# Substitutions in a minibinder against the anti-sigma F factor antagonist

The target is the anti-sigma F factor antagonist from Proteinivoraceae.

Target sequence: MFVNLKYVDKFLIVQVKGELDHHTAEEIKNSVMKELEKEIAINLIIDFSGLKFMDSSGIGMILGRYKEVQKLGGKMAITGLNNTVEKIIKLSGIQKIIGVYKTAEEAIANLKEEK

Starting sequence of the 80-residue minibinder: MEEVQEKLLKTLVEQPDDEMDGAVKAHFNFLEIAQTKDEEKRKKLLEESEKLKEEADEEYKERFKEMLEKFKKIIEEYDQ

Folding the sequences together gives this model.
Amino acid sequence: MFVNLKYVDKFLIVQVKGELDHHTAEEIKNSVMKELEKEIAINLIIDFSGLKFMDSSGIGMILGRYKEVQKLGGKMAITGLNNTVEKIIKLSGIQKIIGVYKTAEEAIANLKEEK
Amino acid sequence: MEEVQEKLLKTLVEQPDDEMDGAVKAHFNFLEIAQTKDEEKRKKLLEESEKLKEEADEEYKERFKEMLEKFKKIIEEYDQ
Repeated sequence: MFVNLKYVDKFLIVQVKGELDHHTAEEIKNSVMKELEKEIAINLIIDFSGLKFMDSSGIGMILGRYKEVQKLGGKMAITGLNNTVEKIIKLSGIQKIIGVYKTAEEAIANLKEEK
Repeated sequence: MEEVQEKLLKTLVEQPDDEMDGAVKAHFNFLEIAQTKDEEKRKKLLEESEKLKEEADEEYKERFKEMLEKFKKIIEEYDQ
């Protein structure tokens, strides 16, 4: 599992590669929360384009980050879903509260227009 | 069904991070309960959800119980 974090304006972008299970979900959570605590960015984008597999732990990680971003007054999106991951996202209903986009660039553009 | 999905999700999001893995599993159990009329399957899924509550850390068990009660109420309203 590889996690790459970078900033674009007030967006923290998290790129995830490999498989998302309960161990790797905890690693992503800790990495993201360390950066959000710095208050450099209040918005979060998780890019799943490198993700091969996700179980229910990934849903929990996403929802937990959503809750924290909401506390900061920021916005959240996820991007880069393959067909397998998209199915669990749609089953969970997450797309009803978290924006889903093809790329981080698209996500940033859309989240900047939201109030 | 979409209304049930949204109501269950909004209830789930209220749970603390430390219990989110168990809460998500219970959430999927209740989505399946909403989709089936098989009483034996519903009973099994409810029992699995109670086990997840029992596995929760002691300080979070009451919140988990409250979540399950809200899930059950949502299903009861949907079944009508």

All structures and outcomes described here come from computation, and none has been measured by experiment.

1. Q: Were the binder to carry D57E, how would it fare relative to the starting design, which is the current lead? A: Likely on par, so the lead stays. The binder's Asp57 sits in a loop with no lasting contact with the target, and Glu57 finds none either. The substitution keeps the negative charge and adds one methylene group, a small change in a place the target does not appear to sense.

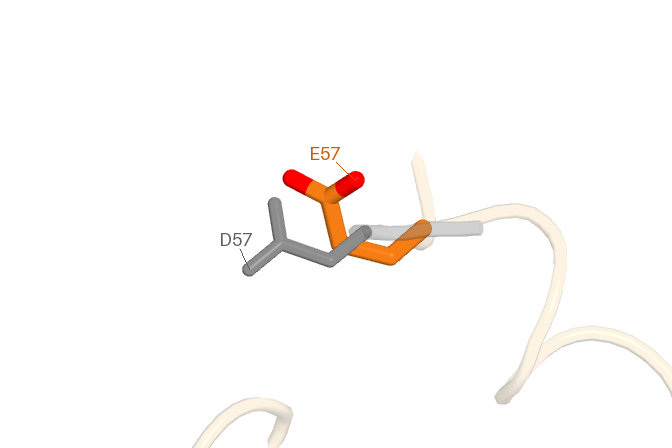
D57E, with the old side chain in gray and the new one in orange; target residues are blue in close-ups, but none is near enough to appear here. In every panel, a dashed line is a polar contact in that particular model; the text counts only contacts that most of the models share.

2. Q: True or false: relative to the current lead, L9E would favor binding. A: False; predicted binding is far worse, and Leu9 stays. In the binder's first helix, Leu9 rests against the target's Leu63, Gly93 and Ile97. With glutamate there, no reliable bound arrangement emerges, so the new contacts are unknown. A likely cause is the cost of stripping water from a carboxylate to place it on a nonpolar patch.

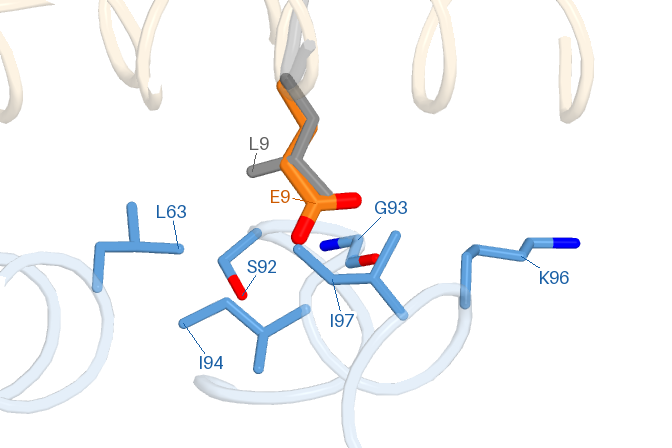
L9E, with the target's Leu63, Ser92, Gly93, Ile94, Lys96 and Ile97.

3. Q: Does F28N improve complementarity at the interface? A: No, modelled binding worsens, and Phe28 stays. From the binder's second helix, this ring lies against the target's Ser56, Ile59, Ile88, Leu91 and Ser92, whereas Asn28 only grazes Ser92. The binder's Leu31 gains contact with that serine, but its Gln5 loses a hydrogen bond to the backbone of target Leu91. A small polar amide probably cannot fill the largely hydrophobic site that the ring vacates.

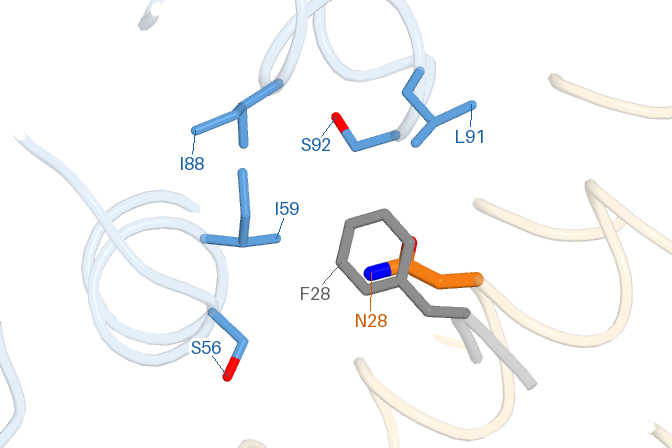
F28N, with the target's Ser56, Ile59, Ile88, Leu91 and Ser92.

4. Q: Which direction does predicted binding move with D17Y? A: Nowhere; it stays about flat, and the lead is unchanged. The binder's loop residue Asp17 forms a salt bridge with target Arg65 but also lies near the negative charge of target Glu68. Tyr17 has neither interaction and merely brushes target Lys67, while the binder's Met20 loses contact with target Gly60. Removing an attraction and a repulsion together may leave little net change.

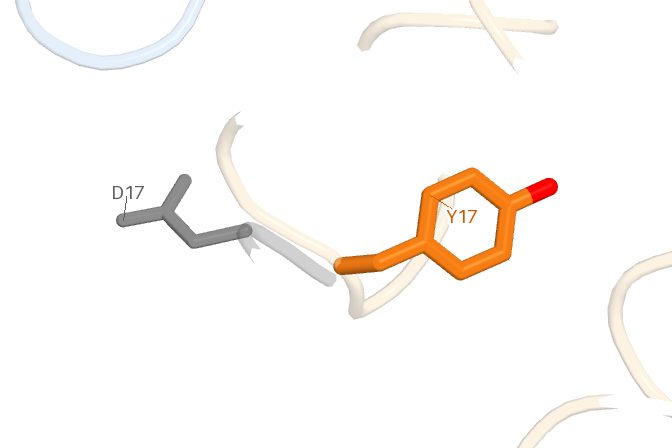
D17Y, with the old binder laid onto the new pose and no target residue near enough to draw.

5. Q: Does K65E bring about stronger binding than that of the current lead? A: No; computed binding roughly matches the lead, which is retained. Position 65, in the binder's fourth helix, makes no persistent target contact as lysine or as glutamate. A salt bridge appears elsewhere, between binder Asp17 and target Lys29, without evident benefit.

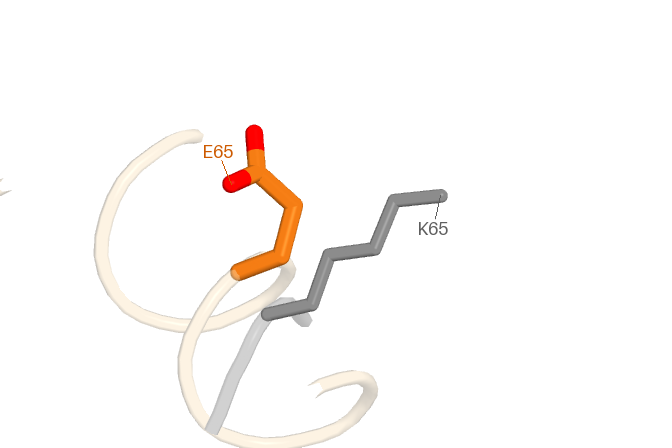
K65E, with no target residue close enough to be shown.

6. Q: Were the binder to carry D21N, how would it compare with the current lead? A: Likely about the same, and Asp21 stays. This binder loop residue only skims the target's His22 and Ser57, as does Asn21. The amide keeps nearly the same shape while removing the charge, which suggests that the charge contributes little here.

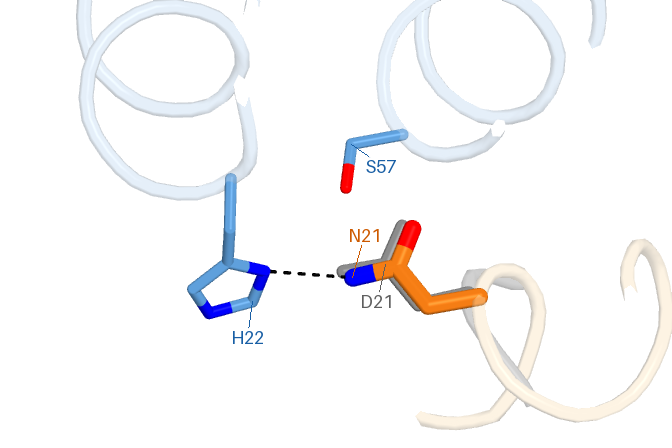
D21N, with the target's His22 and Ser57.

7. Q: True or false: E6Y would favor binding relative to the current lead. A: False; binding is predicted to be essentially unaffected, so the substitution is not kept. Glu6, in the binder's first helix, hardly reaches target Lys96, whereas Tyr6 lies against both Lys96 and Ile97. The binder also gains a salt bridge from Asp17 to target Lys29 and contact between Asp21 and target Ser57, but its Phe28 loses touch with target Ser56. Added contacts need not add up to a better design.

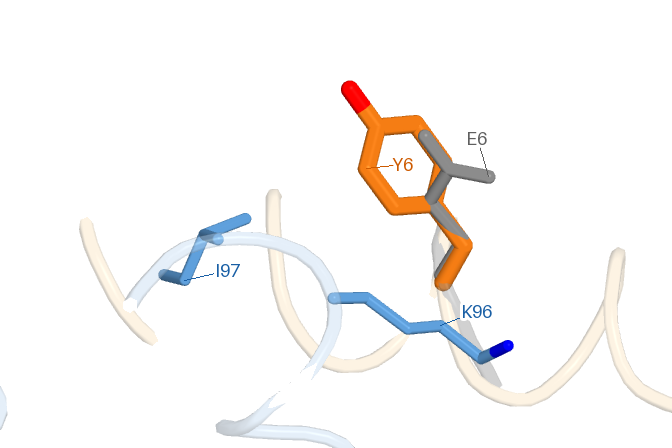
E6Y, with the target's Lys96 and Ile97.

8. Q: Does D21P improve the fit with the target? A: No, predicted binding worsens, and the lead stands. The faint contacts of binder Asp21 with target His22 and Ser57 disappear. Nearby, binder Met20 leaves target Gly60, and binder Asp17 meets target Gly64 and no longer lies near Glu68. Since asparagine is tolerated at position 21, lost charge is an unlikely cause. More plausibly, proline's restricted backbone reshapes the loop.

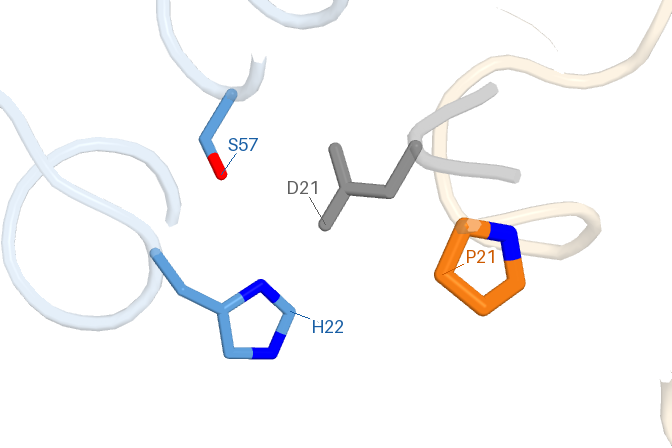
D21P, with the target's His22 and Ser57.

9. Q: Which direction does modelled binding move with L31P? A: Downward, so Leu31 stays. This residue of the binder's second helix makes only glancing contact with target Leu91, and Pro31 holds no contact. A salt bridge between binder Asp17 and target Lys29 appears but does not compensate. So little contact is lost that the likelier explanation is structural: proline lacks the backbone amide hydrogen a helix needs, and may distort the helix that carries the binder's Phe28.

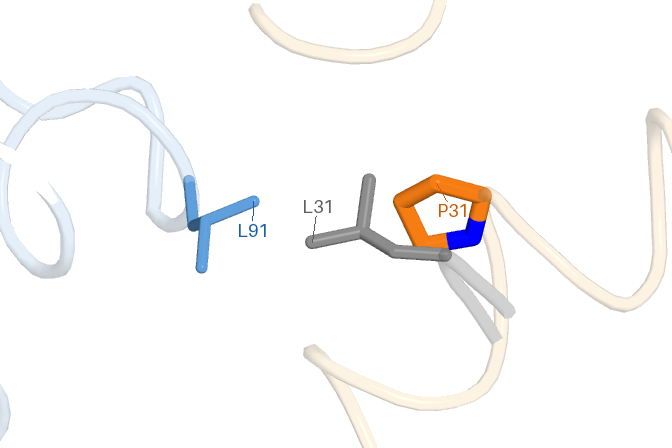
L31P, with the target's Leu91.

10. Q: Does Q5F bring about stronger binding than that of the current lead? A: No, predicted binding weakens greatly, and Gln5 stays. From the binder's first helix, Gln5 hydrogen-bonds to the backbone of the target's Lys90 and Leu91 and rests against Gly93 and Lys96. The Phe5 variant cannot be placed on the target with confidence. A phenyl ring cannot replace those hydrogen bonds, and it may also be too bulky for the site.

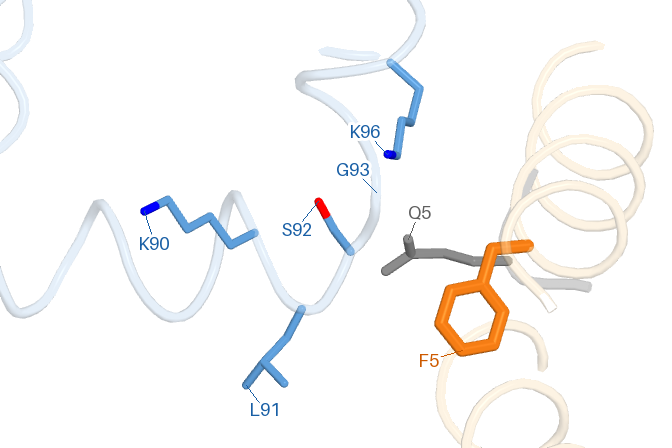
Q5F, with the target's Lys90, Leu91, Ser92, Gly93 and Lys96.

11. Q: Were the binder to carry H27F, how would it fare relative to the current lead? A: It is predicted to fare far better, and it becomes the lead. His27, in the binder's second helix, lies against target Ser92, and so does Phe27. The contact changes are in the binder's first helix: Gln5 gains contact with target Ser92 and a hydrogen bond to target Lys96, and Glu6 forms a salt bridge with that lysine. The ring's own contacts do not explain the gain. It may be that a less polar ring is easier to bury and helps the first helix settle.

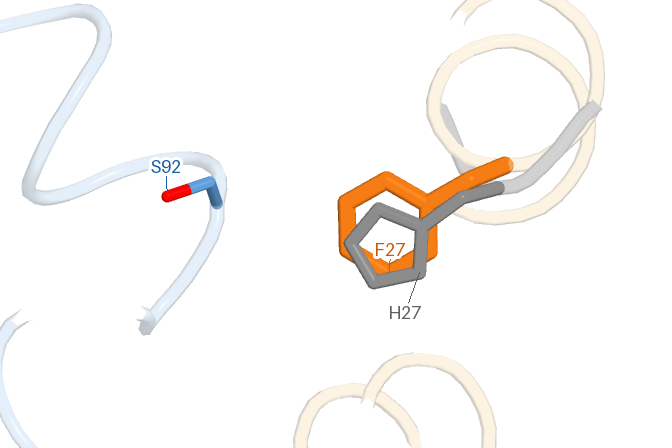
H27F, with the target's Ser92.

12. Q: True or false: relative to the current lead, P16Y would favor binding. A: True; predicted binding improves, and the lead now carries P16Y/H27F. The binder's loop residue Pro16 only grazes target Lys67. Tyr16 lies across the target's Gly60, Leu63 and Gly64, hydrogen-bonds to the backbone of Gly60, and uses its own backbone to bond with Lys67. Binder Asp18 gains contact with target Lys29 and a salt bridge with target Arg65. In exchange, the binder's Leu9, Gln15 and Asp17 lose their links to the target's Leu63, Lys67 and Lys29, respectively. Glycines leave a helix face open and its backbone accessible, which probably suits a flat ring tipped with a hydroxyl.

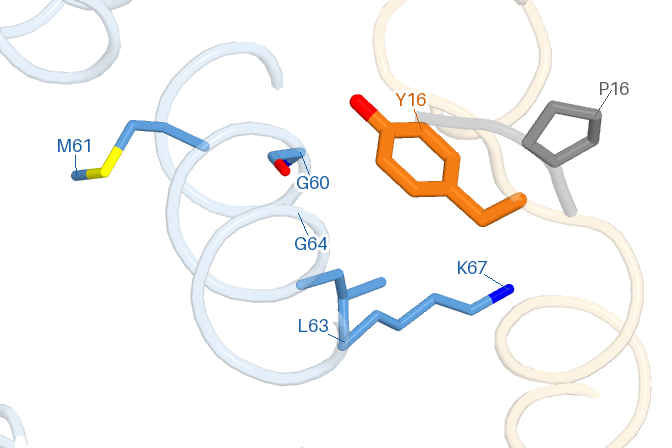
P16Y, with the old binder laid onto the new pose, beside the target's Gly60, Met61, Leu63, Gly64 and Lys67.

13. Q: Does F27Y improve complementarity at the interface? A: No, computed binding is about unchanged, and Phe27 stays. The binder's Tyr27 keeps the contact with target Ser92 and adds a hydrogen bond to its backbone. Binder Gln5 also bonds to that backbone, but loses its bond to the backbone of target Lys90 and its packing against Ser92 and Gly93. The hydroxyl seems to trade one set of interactions for another of similar worth.

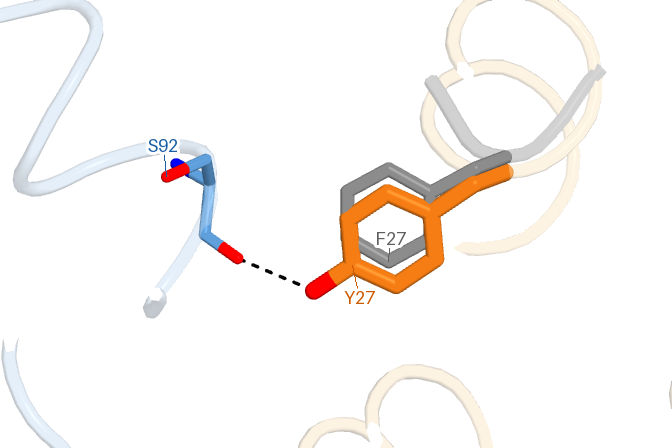
F27Y, with the target's Ser92.

14. Q: Which direction does predicted binding move with Y16E? A: Steeply downward, so Tyr16 stays. The binder's Glu16 just brushes target Lys67, giving up the tyrosine's hydrogen bonds and its cover of target Gly60, Leu63 and Gly64. The binder's Gln15, Asp18 and Met20 pick up interactions with the target's Lys67, Lys29 and Leu63, respectively, and binder Arg63 is no longer near the like charge of Lys67, yet these changes do not make up the loss. This supports the inference that the patch favors an aromatic ring over a flexible acid.

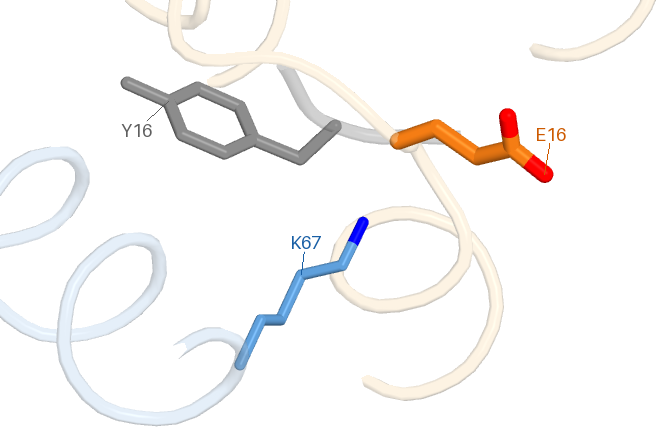
Y16E, with the old binder laid onto the new pose, beside the target's Lys67.

15. Q: Does A23L bring about stronger binding than that of the current lead? A: No, modelled binding is far weaker, and Ala23 stays. Neither side chain at this position in the binder's second helix holds a contact with the target, but the first helix's contacts shift. Binder Gln5 loses its packing against target Ser92 and its hydrogen bond to Lys96, and binder Val13 loses its backbone hydrogen bond to target Lys67. Meanwhile the binder's Leu9, Lys10 and Val13 come to rest on the target's Leu63, Ile97 and Lys67, respectively. The effect appears indirect, perhaps because the larger leucine crowds the binder's own fold.

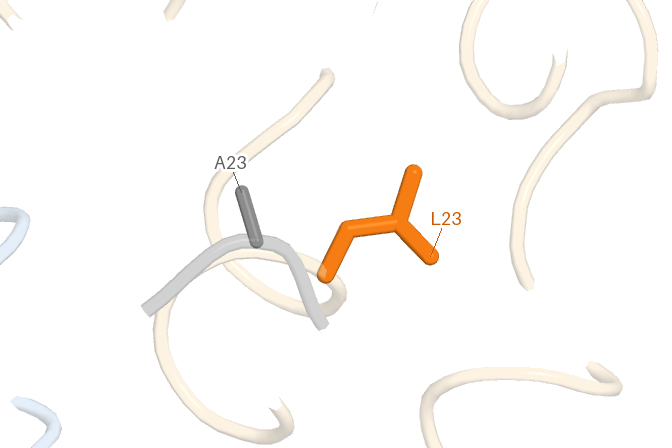
A23L, with no target residue near enough to appear.

16. Q: Were the binder to carry S49T, how would it fare relative to the current lead? A: Likely on par, and the lead is kept. Ser49 belongs to the binder's third helix, and neither it nor Thr49 engages the target in any sustained way. The extra methyl group appears to be tolerated.

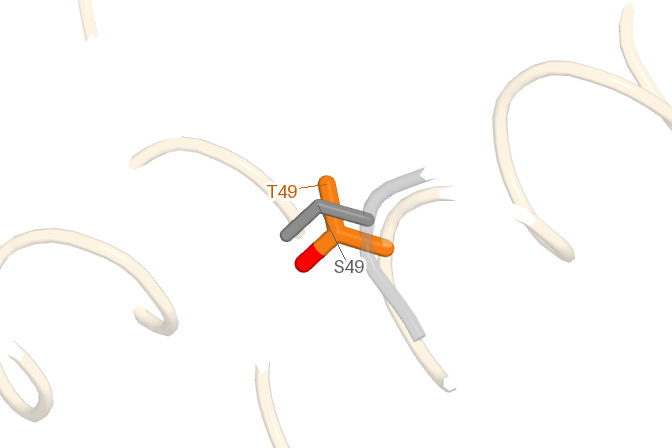
S49T, with no target residue close enough to draw.

17. Q: True or false: E2D would favor binding relative to the current lead. A: False; expected binding is about the same, and Glu2 stays. Near the start of the binder's first helix, Glu2 both lies against target Lys96 and forms a salt bridge with it. The shorter Asp2 keeps the salt bridge and loses the packing, which therefore seems to matter little.

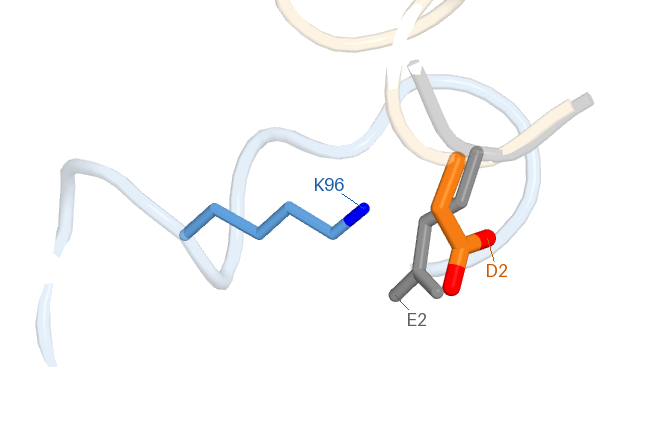
E2D, with the target's Lys96.

18. Q: Does E2L improve the fit with the target? A: No, predicted binding hardly changes, and the lead stands. The binder's Leu2 loses both the packing and the salt bridge with target Lys96. Taken with E2D, this suggests that the ion pair is dispensable, possibly because water competes for it or because binder Glu6 also pairs with that lysine.

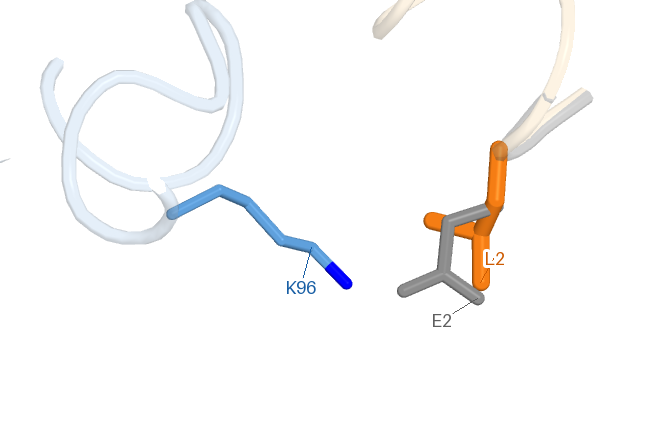
E2L, with the target's Lys96.

The best design overall carries P16Y/H27F. It is predicted to bind far better than the starting design, and its interface is modelled with confidence.

Final sequence: MEEVQEKLLKTLVEQYDDEMDGAVKAFFNFLEIAQTKDEEKRKKLLEESEKLKEEADEEYKERFKEMLEKFKKIIEEYDQ

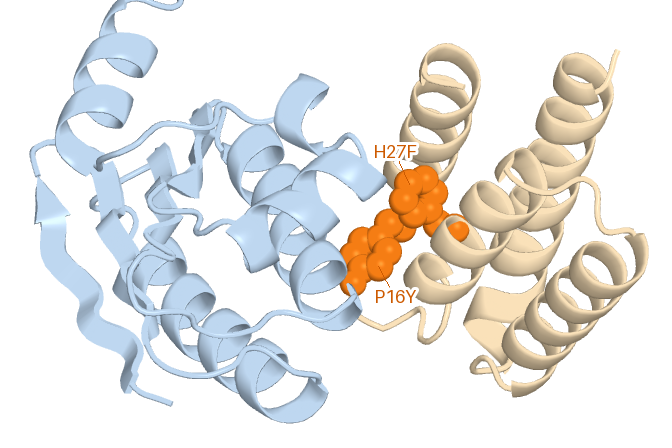
The whole final complex, with the target in pale blue, the binder in pale orange and the side chains that differ from the start as orange spheres.

The predictions favor a binder that covers the target's nonpolar helical surfaces and hydrogen-bonds to its exposed backbone. Binder position 28 suits a large hydrophobic ring, against target Ile59, Ile88 and Leu91. Position 27, over target Ser92, favors phenylalanine well above histidine, with tyrosine about as good. Position 16 favors tyrosine, lying across target Gly60, Leu63 and Gly64. In the binder's first helix, position 9 suits a nonpolar side chain such as leucine, and position 5 a glutamine that can reach the backbone of target Lys90 and Leu91. The binder's Leu12 and Val24 add nonpolar contact, though neither is varied here.

Acidic binder residues pair with the target's Lys29, Arg65 and Lys96, but those tested, at positions 2, 6 and 17, can be replaced with little predicted effect in the designs where they are tried. The substitutions at binder positions 49, 57 and 65, which lack stable target contacts, are similarly neutral. The predictions argue against glutamate at binder position 9 or 16, a small polar residue at 28, a bulky nonpolar ring at 5, proline at 21 or 31, and leucine in place of the small Ala23. Positions 21, 23 and 31 show that a residue can matter to predicted binding while making little or no contact with the target.